# Mutating a minibinder against a phage major tail protein

The target was a TP901-1 family phage major tail protein from Thermoactinomycetaceae, or possibly one domain of it.

Target sequence: MASNKVAGVDILLYVNTGDSDTPNFVTLGGQGDATLNRGAEEVDVSAKTDGNGYGDFLPGRKSWSVECEGFIVDGDAAYEQLETKYEARESVQIELRMPSGKIYEGEVVITEFPMEFPQDDGATFSLTLQGRGPLTTTPAA

Starting binder: SPEEELEKKIERYFKQFEKFMQKQLEKFLKEGGNDEADFEKFLKRIKRYEKRFLDYIEQLIEEFREANQ

A model of the two together, with the target as the first chain:
Amino acid sequence: MASNKVAGVDILLYVNTGDSDTPNFVTLGGQGDATLNRGAEEVDVSAKTDGNGYGDFLPGRKSWSVECEGFIVDGDAAYEQLETKYEARESVQIELRMPSGKIYEGEVVITEFPMEFPQDDGATFSLTLQGRGPLTTTPAA
Amino acid sequence: SPEEELEKKIERYFKQFEKFMQKQLEKFLKEGGNDEADFEKFLKRIKRYEKRFLDYIEQLIEEFREANQ
């Protein structure tokens, strides 16, 4: 599966703490840069075409995921929403906001949400979000 | 006291940030950041994280001052 990572820029993850009709996107406190992974499946059509001995492929289904990590902020509304949705096994709306003003928006399920236990008060989190459905892009204004 | 609670909270956050930064360094070294361009990108990222953290600490202190006026 091919993937296209968007990383190394001041990309911030926002989480909807409101309803789908009246969203309230709140930044996730303590986060480092978010990573957007985008990939496309390849559909091998070599048996349907003669590429003179070369493989022939068409684009298949698209997928996307987000990785984010950081330190834990007490009482962070976005963090609490993520915990609630993870425990409930429900999806959540998110945005990835770029410094340019470009916004990626979509629905995700939380697939990994480990929290390292703070034996030395060094608690951090890691977060893996799997896209569910389309990733909508709003261009920079 | 409220001041002692704030001090303990700030100390905890410095430890959390230190651990987070250790993870960033370990990740950079494991991914084979051996050339100058990779190192410069890493340093810029670390500086952004430091700024975000310090801004958050400043926000905590300001919220404390407002709540105690």

All structures and binding effects here came from computation, and none was measured.

## Step 1: K27R

Introducing K27R into the binder left predicted binding about the same. On helix 1, K27 formed a salt bridge with target E69, and arginine kept it, so either positive side chain seemed adequate. The starting design remained the best so far.

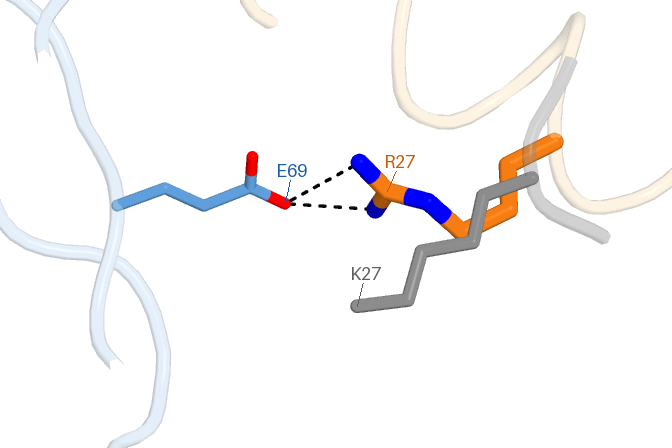
K27R beside target E69, with the old side chain gray, the new one orange and the target blue. These views use one predicted model apiece and draw its polar contacts as dashes; a bond that most other predictions lack is treated as absent in the text.

## Step 2: F20Y/Y56R

With F20Y/Y56R, the binder was predicted to grip the target far worse. F20 on helix 1 had rested against target E69 and G70, and Y56 on helix 2 against target V73. The variant could not be placed reliably. Burying a new hydroxyl or a charge could each be costly, but their effects were not separated.

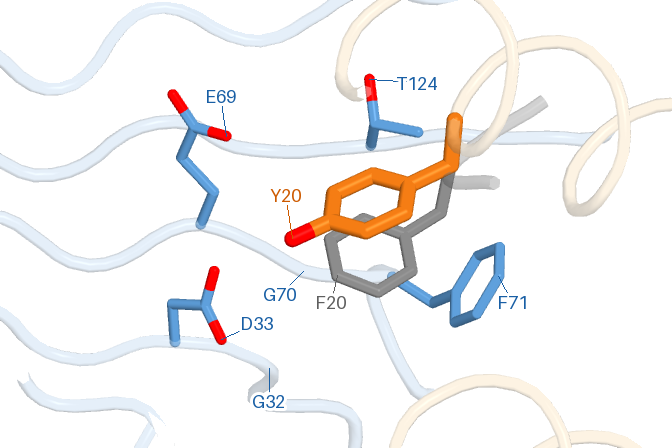
F20Y among target G32, D33, E69, G70, F71 and T124.

## Step 3: Y13H/K23Q

The computed binding call for Y13H/K23Q was a loss. On helix 1, Y13 had covered target F71 and V73 and hydrogen-bonded to the D74 backbone, while K23 made a salt bridge with target E116 and a hydrogen bond to T124. No dependable pose emerged; the smaller ring, the missing charge or both may have been responsible.

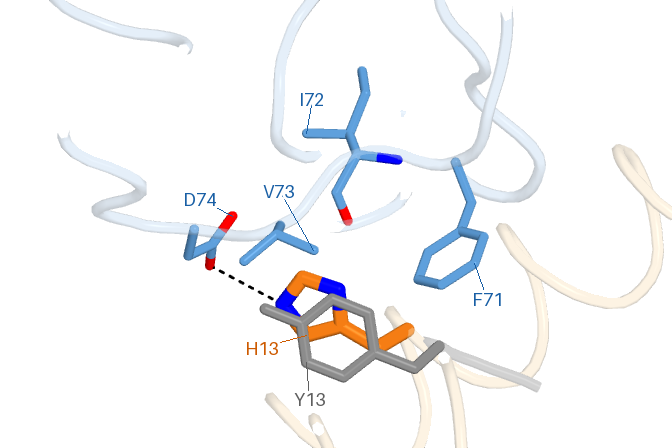
Y13H beside target F71, I72, V73 and D74.

## Step 4: R48T

The bottom line on R48T was much poorer predicted binding. R48 on helix 2 had lain against target D10 and formed a salt bridge with D33. The variant's placement was uncertain, but short, neutral threonine probably could neither reach nor complement this acidic patch.

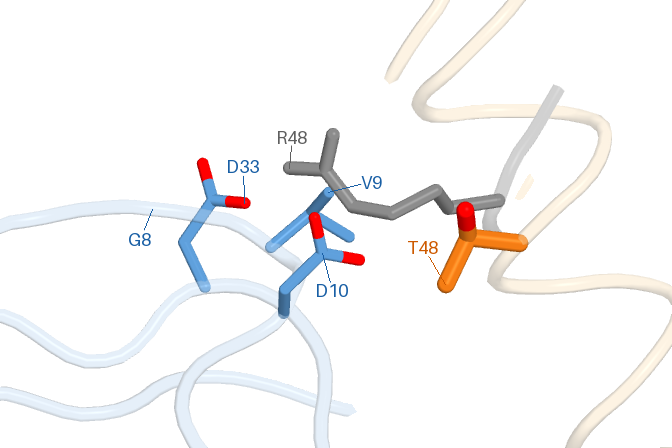
R48T near target G8, V9, D10 and D33.

## Step 5: F20V

The modelled interaction between the target and the F20V variant suffered badly. No trustworthy arrangement replaced the ring's packing against target E69 and G70. Glycine leaves backbone exposed for a flat ring to cover, and valine was probably too short for that job, besides being less suited to a helix.

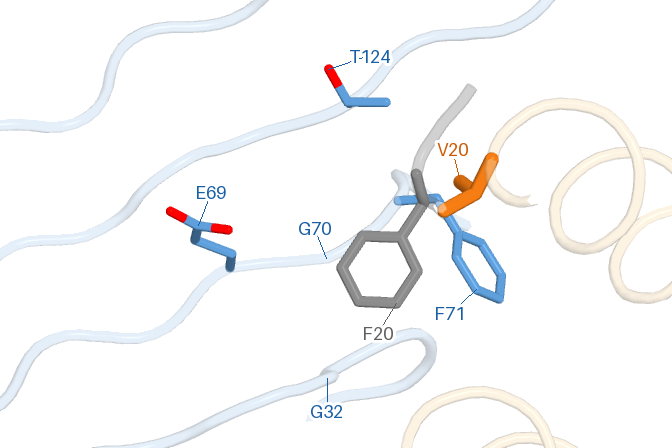
F20V facing target E69, G70 and F71.

## Step 6: R12E/R48Q

This step examined R12E/R48Q, which greatly diminished predicted binding. R12 on helix 1 had formed a salt bridge with target D74, as R48 had with target D33. The new contacts were unresolved. Losing R48 might have been enough, judging by step 4, though a glutamate near D74 could have added repulsion.

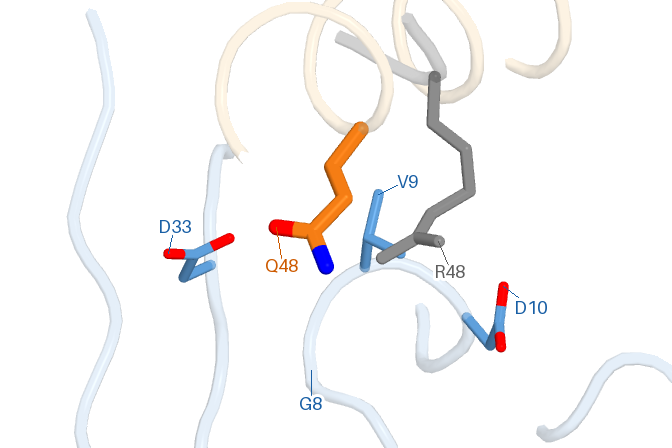
R48Q beside target G8, V9, D10 and D33.

## Step 7: K23F

When K23F was introduced, predicted binding weakened sharply. Phenylalanine could reproduce neither lysine's salt bridge to target E116 nor its hydrogen bond to T124. No convincing pose was found, and a bulky nonpolar ring was presumably a poor match for this polar site.

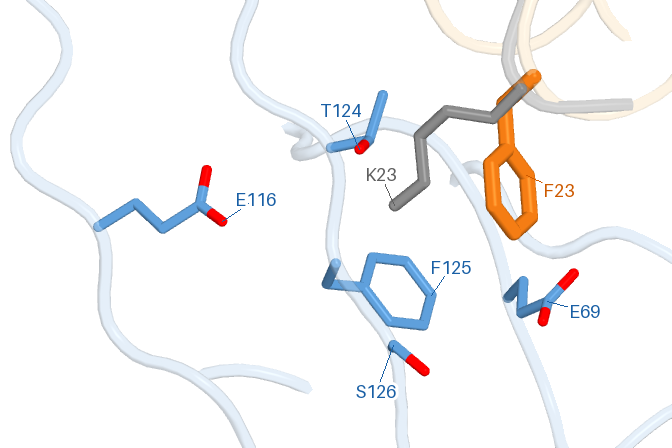
K23F near target E69, E116, T124, F125 and S126.

## Step 8: F53L

With F53L, the binder's modelled grip was far worse. F53 on helix 2 had packed against target F71, whereas leucine's contacts could not be established. Since leucine is also hydrophobic, the loss suggested that the ring's size or flat shape mattered.

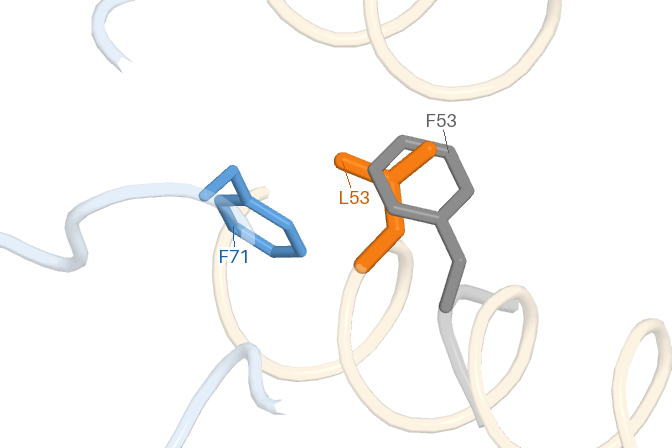
F53L next to target F71.

## Step 9: R48Y

The binding call for R48Y was a large predicted loss. The variant had no reliable pose to compare with arginine's contacts at target D10 and D33. Tyrosine offered more bulk than threonine or glutamine, but all three were neutral, pointing to a need for positive charge.

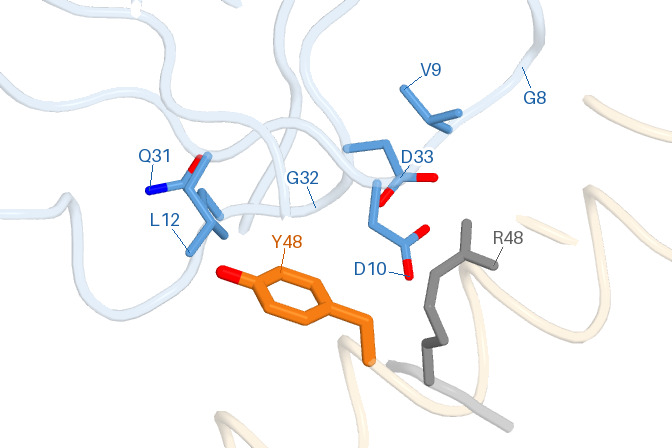
R48Y among target G8, D10, L12, Q31 and D33.

## Step 10: K23R

For K23R, the bottom line was poorer predicted binding. Arginine kept the charge, but whether it kept lysine's bonds to target E116 and T124 was unclear because the pose was doubtful. The site may have preferred lysine's compact tip to a broad guanidinium group.

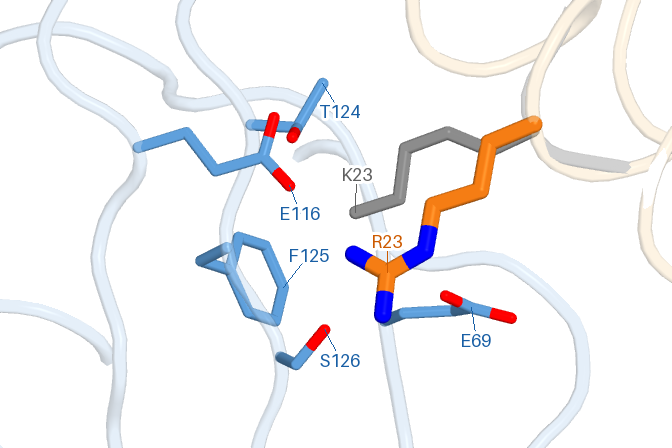
K23R laid onto the earlier design's pose, near target E69, E116 and T124.

## Step 11: K9R/K19R

The predicted interaction with the K9R/K19R variant was essentially unaffected. On helix 1, K9 had only grazed target D74, and R9 made no lasting contact. R19 kept lysine's packing on target G122 and also reached P118 and T124. The wider contact brought no evident benefit, and the pair was not kept.

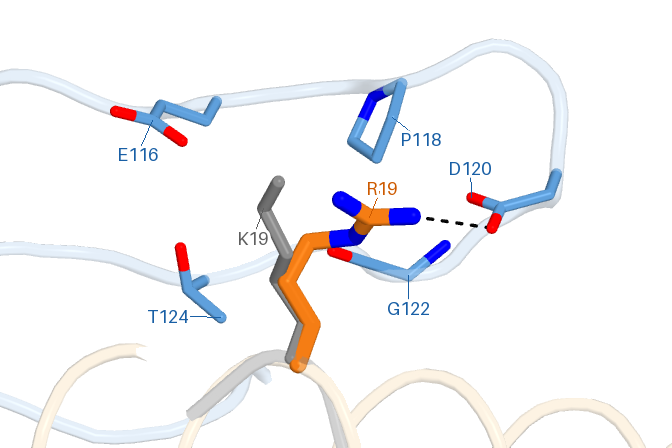
K19R beside target E116, P118, D120, G122 and T124.

## Step 12: F20Q/Y49Q

Next came F20Q/Y49Q, and computed binding was severely diminished. F20 had covered target E69 and G70, while Y49 on helix 2 lay over target G32 and D33 and hydrogen-bonded to the D33 backbone. The variant's position was unsettled. Flexible, polar glutamines probably replaced these rings poorly, though neither mutation could be blamed individually.

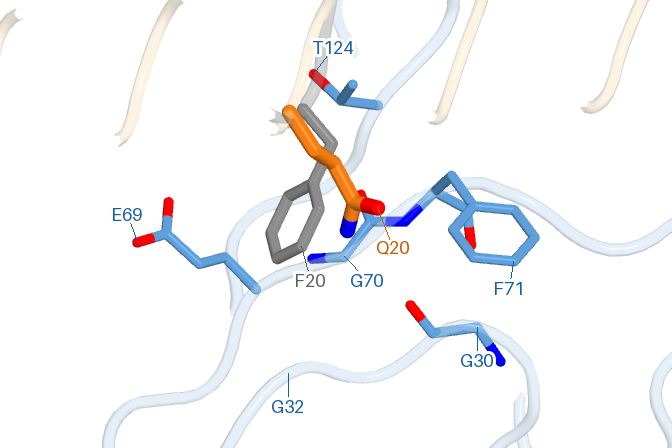
F20Q superimposed on the earlier design's pose, near target E69, G70 and F71.

## Step 13: R12H/K15H

Once R12H/K15H was introduced, binding was predicted to stay about the same. Position 12 traded its salt bridge with target D74 for packing on D121. Also on helix 1, K15 had merely brushed target D120 and G122; H15 settled against G122, while binder K19 lost that contact. These shifts may have cancelled out, and neither mutation was carried forward.

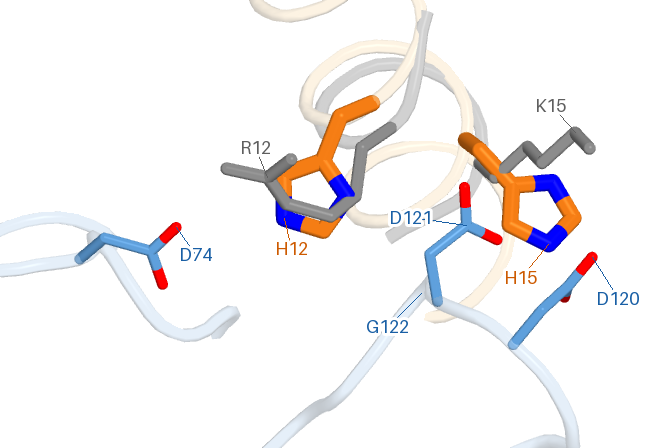
R12H/K15H with target D74, D120, D121 and G122.

## Step 14: Y13F/K27L

With Y13F/K27L, the binder was expected to hold the target far less well. The pair removed the hydroxyl that likely bonded to target D74's backbone and the charge that paired with target E69. Either loss could have mattered, and there was no credible pose to help distinguish them.

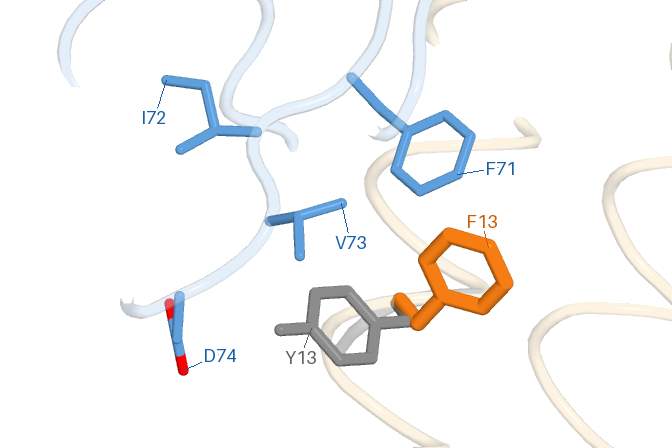
Y13F overlaid on the earlier design's pose, beside target F71, I72, V73 and D74.

## Step 15: K15R

The computed call for K15R was no real change in binding. Where lysine had hardly reached the target, arginine hydrogen-bonded to the backbone of target D120 and leaned on D121. Contacts at this edge were perhaps too exposed to add much. The starting design was still the best so far.

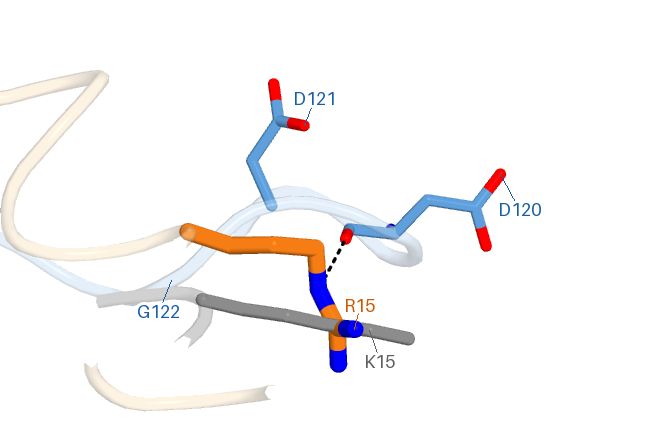
K15R alongside target D120, D121 and G122.

## Step 16: Y56F

The bottom line on Y56F was improved predicted binding. Tyrosine had packed against target V73, and phenylalanine engaged both V73 and F71. Dropping the hydroxyl plausibly let the ring sit more snugly on this hydrophobic patch. The variant became the best design so far.

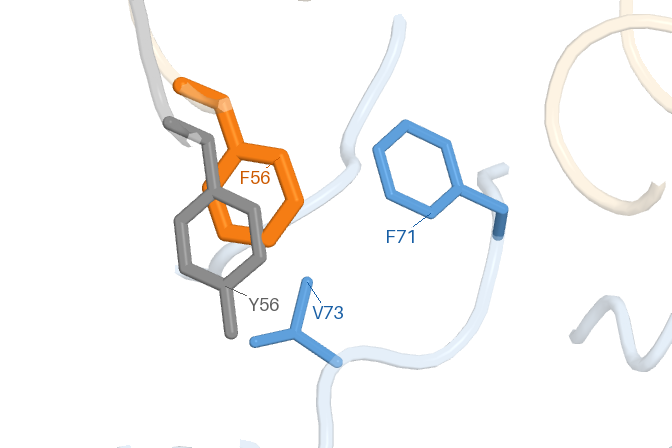
Y56F against target F71 and V73.

## Step 17: Q16N/K41E

The modelled interaction benefited greatly when Q16N/K41E was added to the Y56F design. On helix 1, N16 had the same partners as Q16, packing on target F71, G122 and A123 and hydrogen-bonding to the I72 and A123 backbones. Position 41 on helix 2 had no persistent target contact before or after. Elsewhere, binder Y13 exchanged packing on target F71 for D74, and binder K19 gained contact with target D121.

These contacts did not explain so large a gain. A shorter amide may have been cheaper to immobilize, or E41 may have stabilized its helix, but neither was tested alone. Both were carried forward.

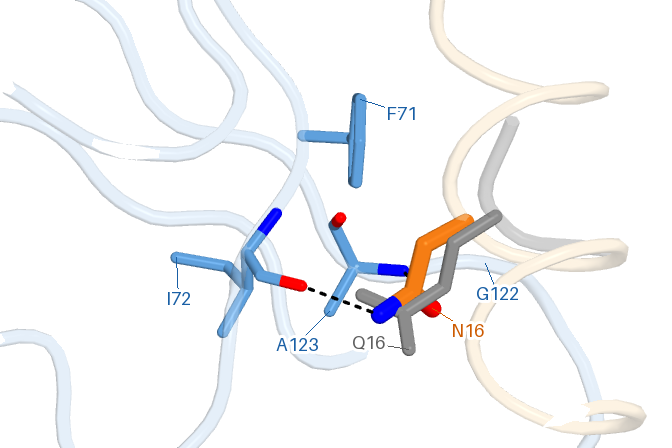
Q16N among target F71, I72, G122 and A123.

## Step 18: Y49L

Here Y49L was examined, and predicted binding was diminished relative to the best design so far. Leucine still touched target G32 but lost tyrosine's packing and backbone hydrogen bond at D33. Binder R45 picked up a salt bridge with D33, apparently too little to compensate, and Y49 was retained.

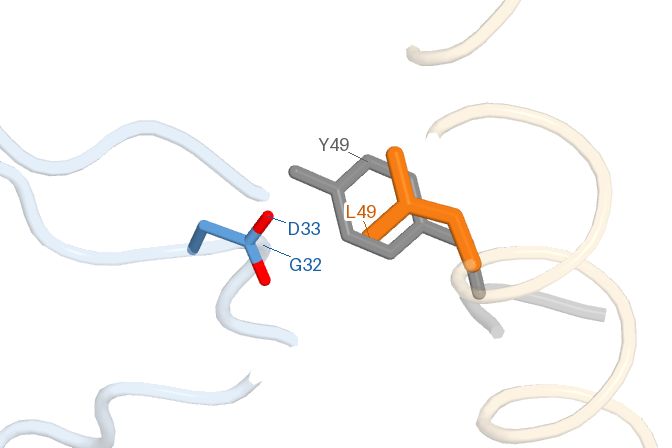
Y49L beside target G32 and D33.

## What the predictions favor against this target

The best design overall carried Q16N/K41E/Y56F and was predicted to bind far better than the start, with a confidently modelled interface.

Final binder: SPEEELEKKIERYFKNFEKFMQKQLEKFLKEGGNDEADFEEFLKRIKRYEKRFLDFIEQLIEEFREANQ

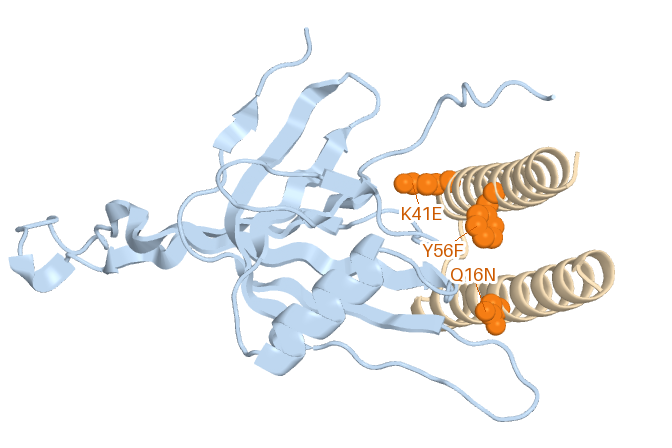
The final complex, with the target pale blue, the binder pale orange and the Q16N/K41E/Y56F side chains as orange spheres.

The predictions favored an aromatic core over target E69 to V73, supplied by binder Y13, F17, F20, F53 and F56, although F17 was never varied. Phenylalanine beat tyrosine at 56, whereas Y49 offered both a ring and a hydrogen bond at target G32 and D33. An amide at 16 engaged the target backbone, with asparagine favored in combination with E41.

Around that core, the acidic surface favored positive binder side chains: arginine at 48 for target D10 and D33, lysine specifically at 23 for target E116, and either at 27 for target E69. Binder R52 and Q24 bonded to target D33 and E69, respectively, but went untested. Binder positions 9, 12, 15 and 19 tolerated some substitutions without a predicted gain.

The predictions argued against replacing the rings at 20, 49 or 53 with smaller aliphatic side chains, neutralizing R48, or exchanging K23 even for arginine.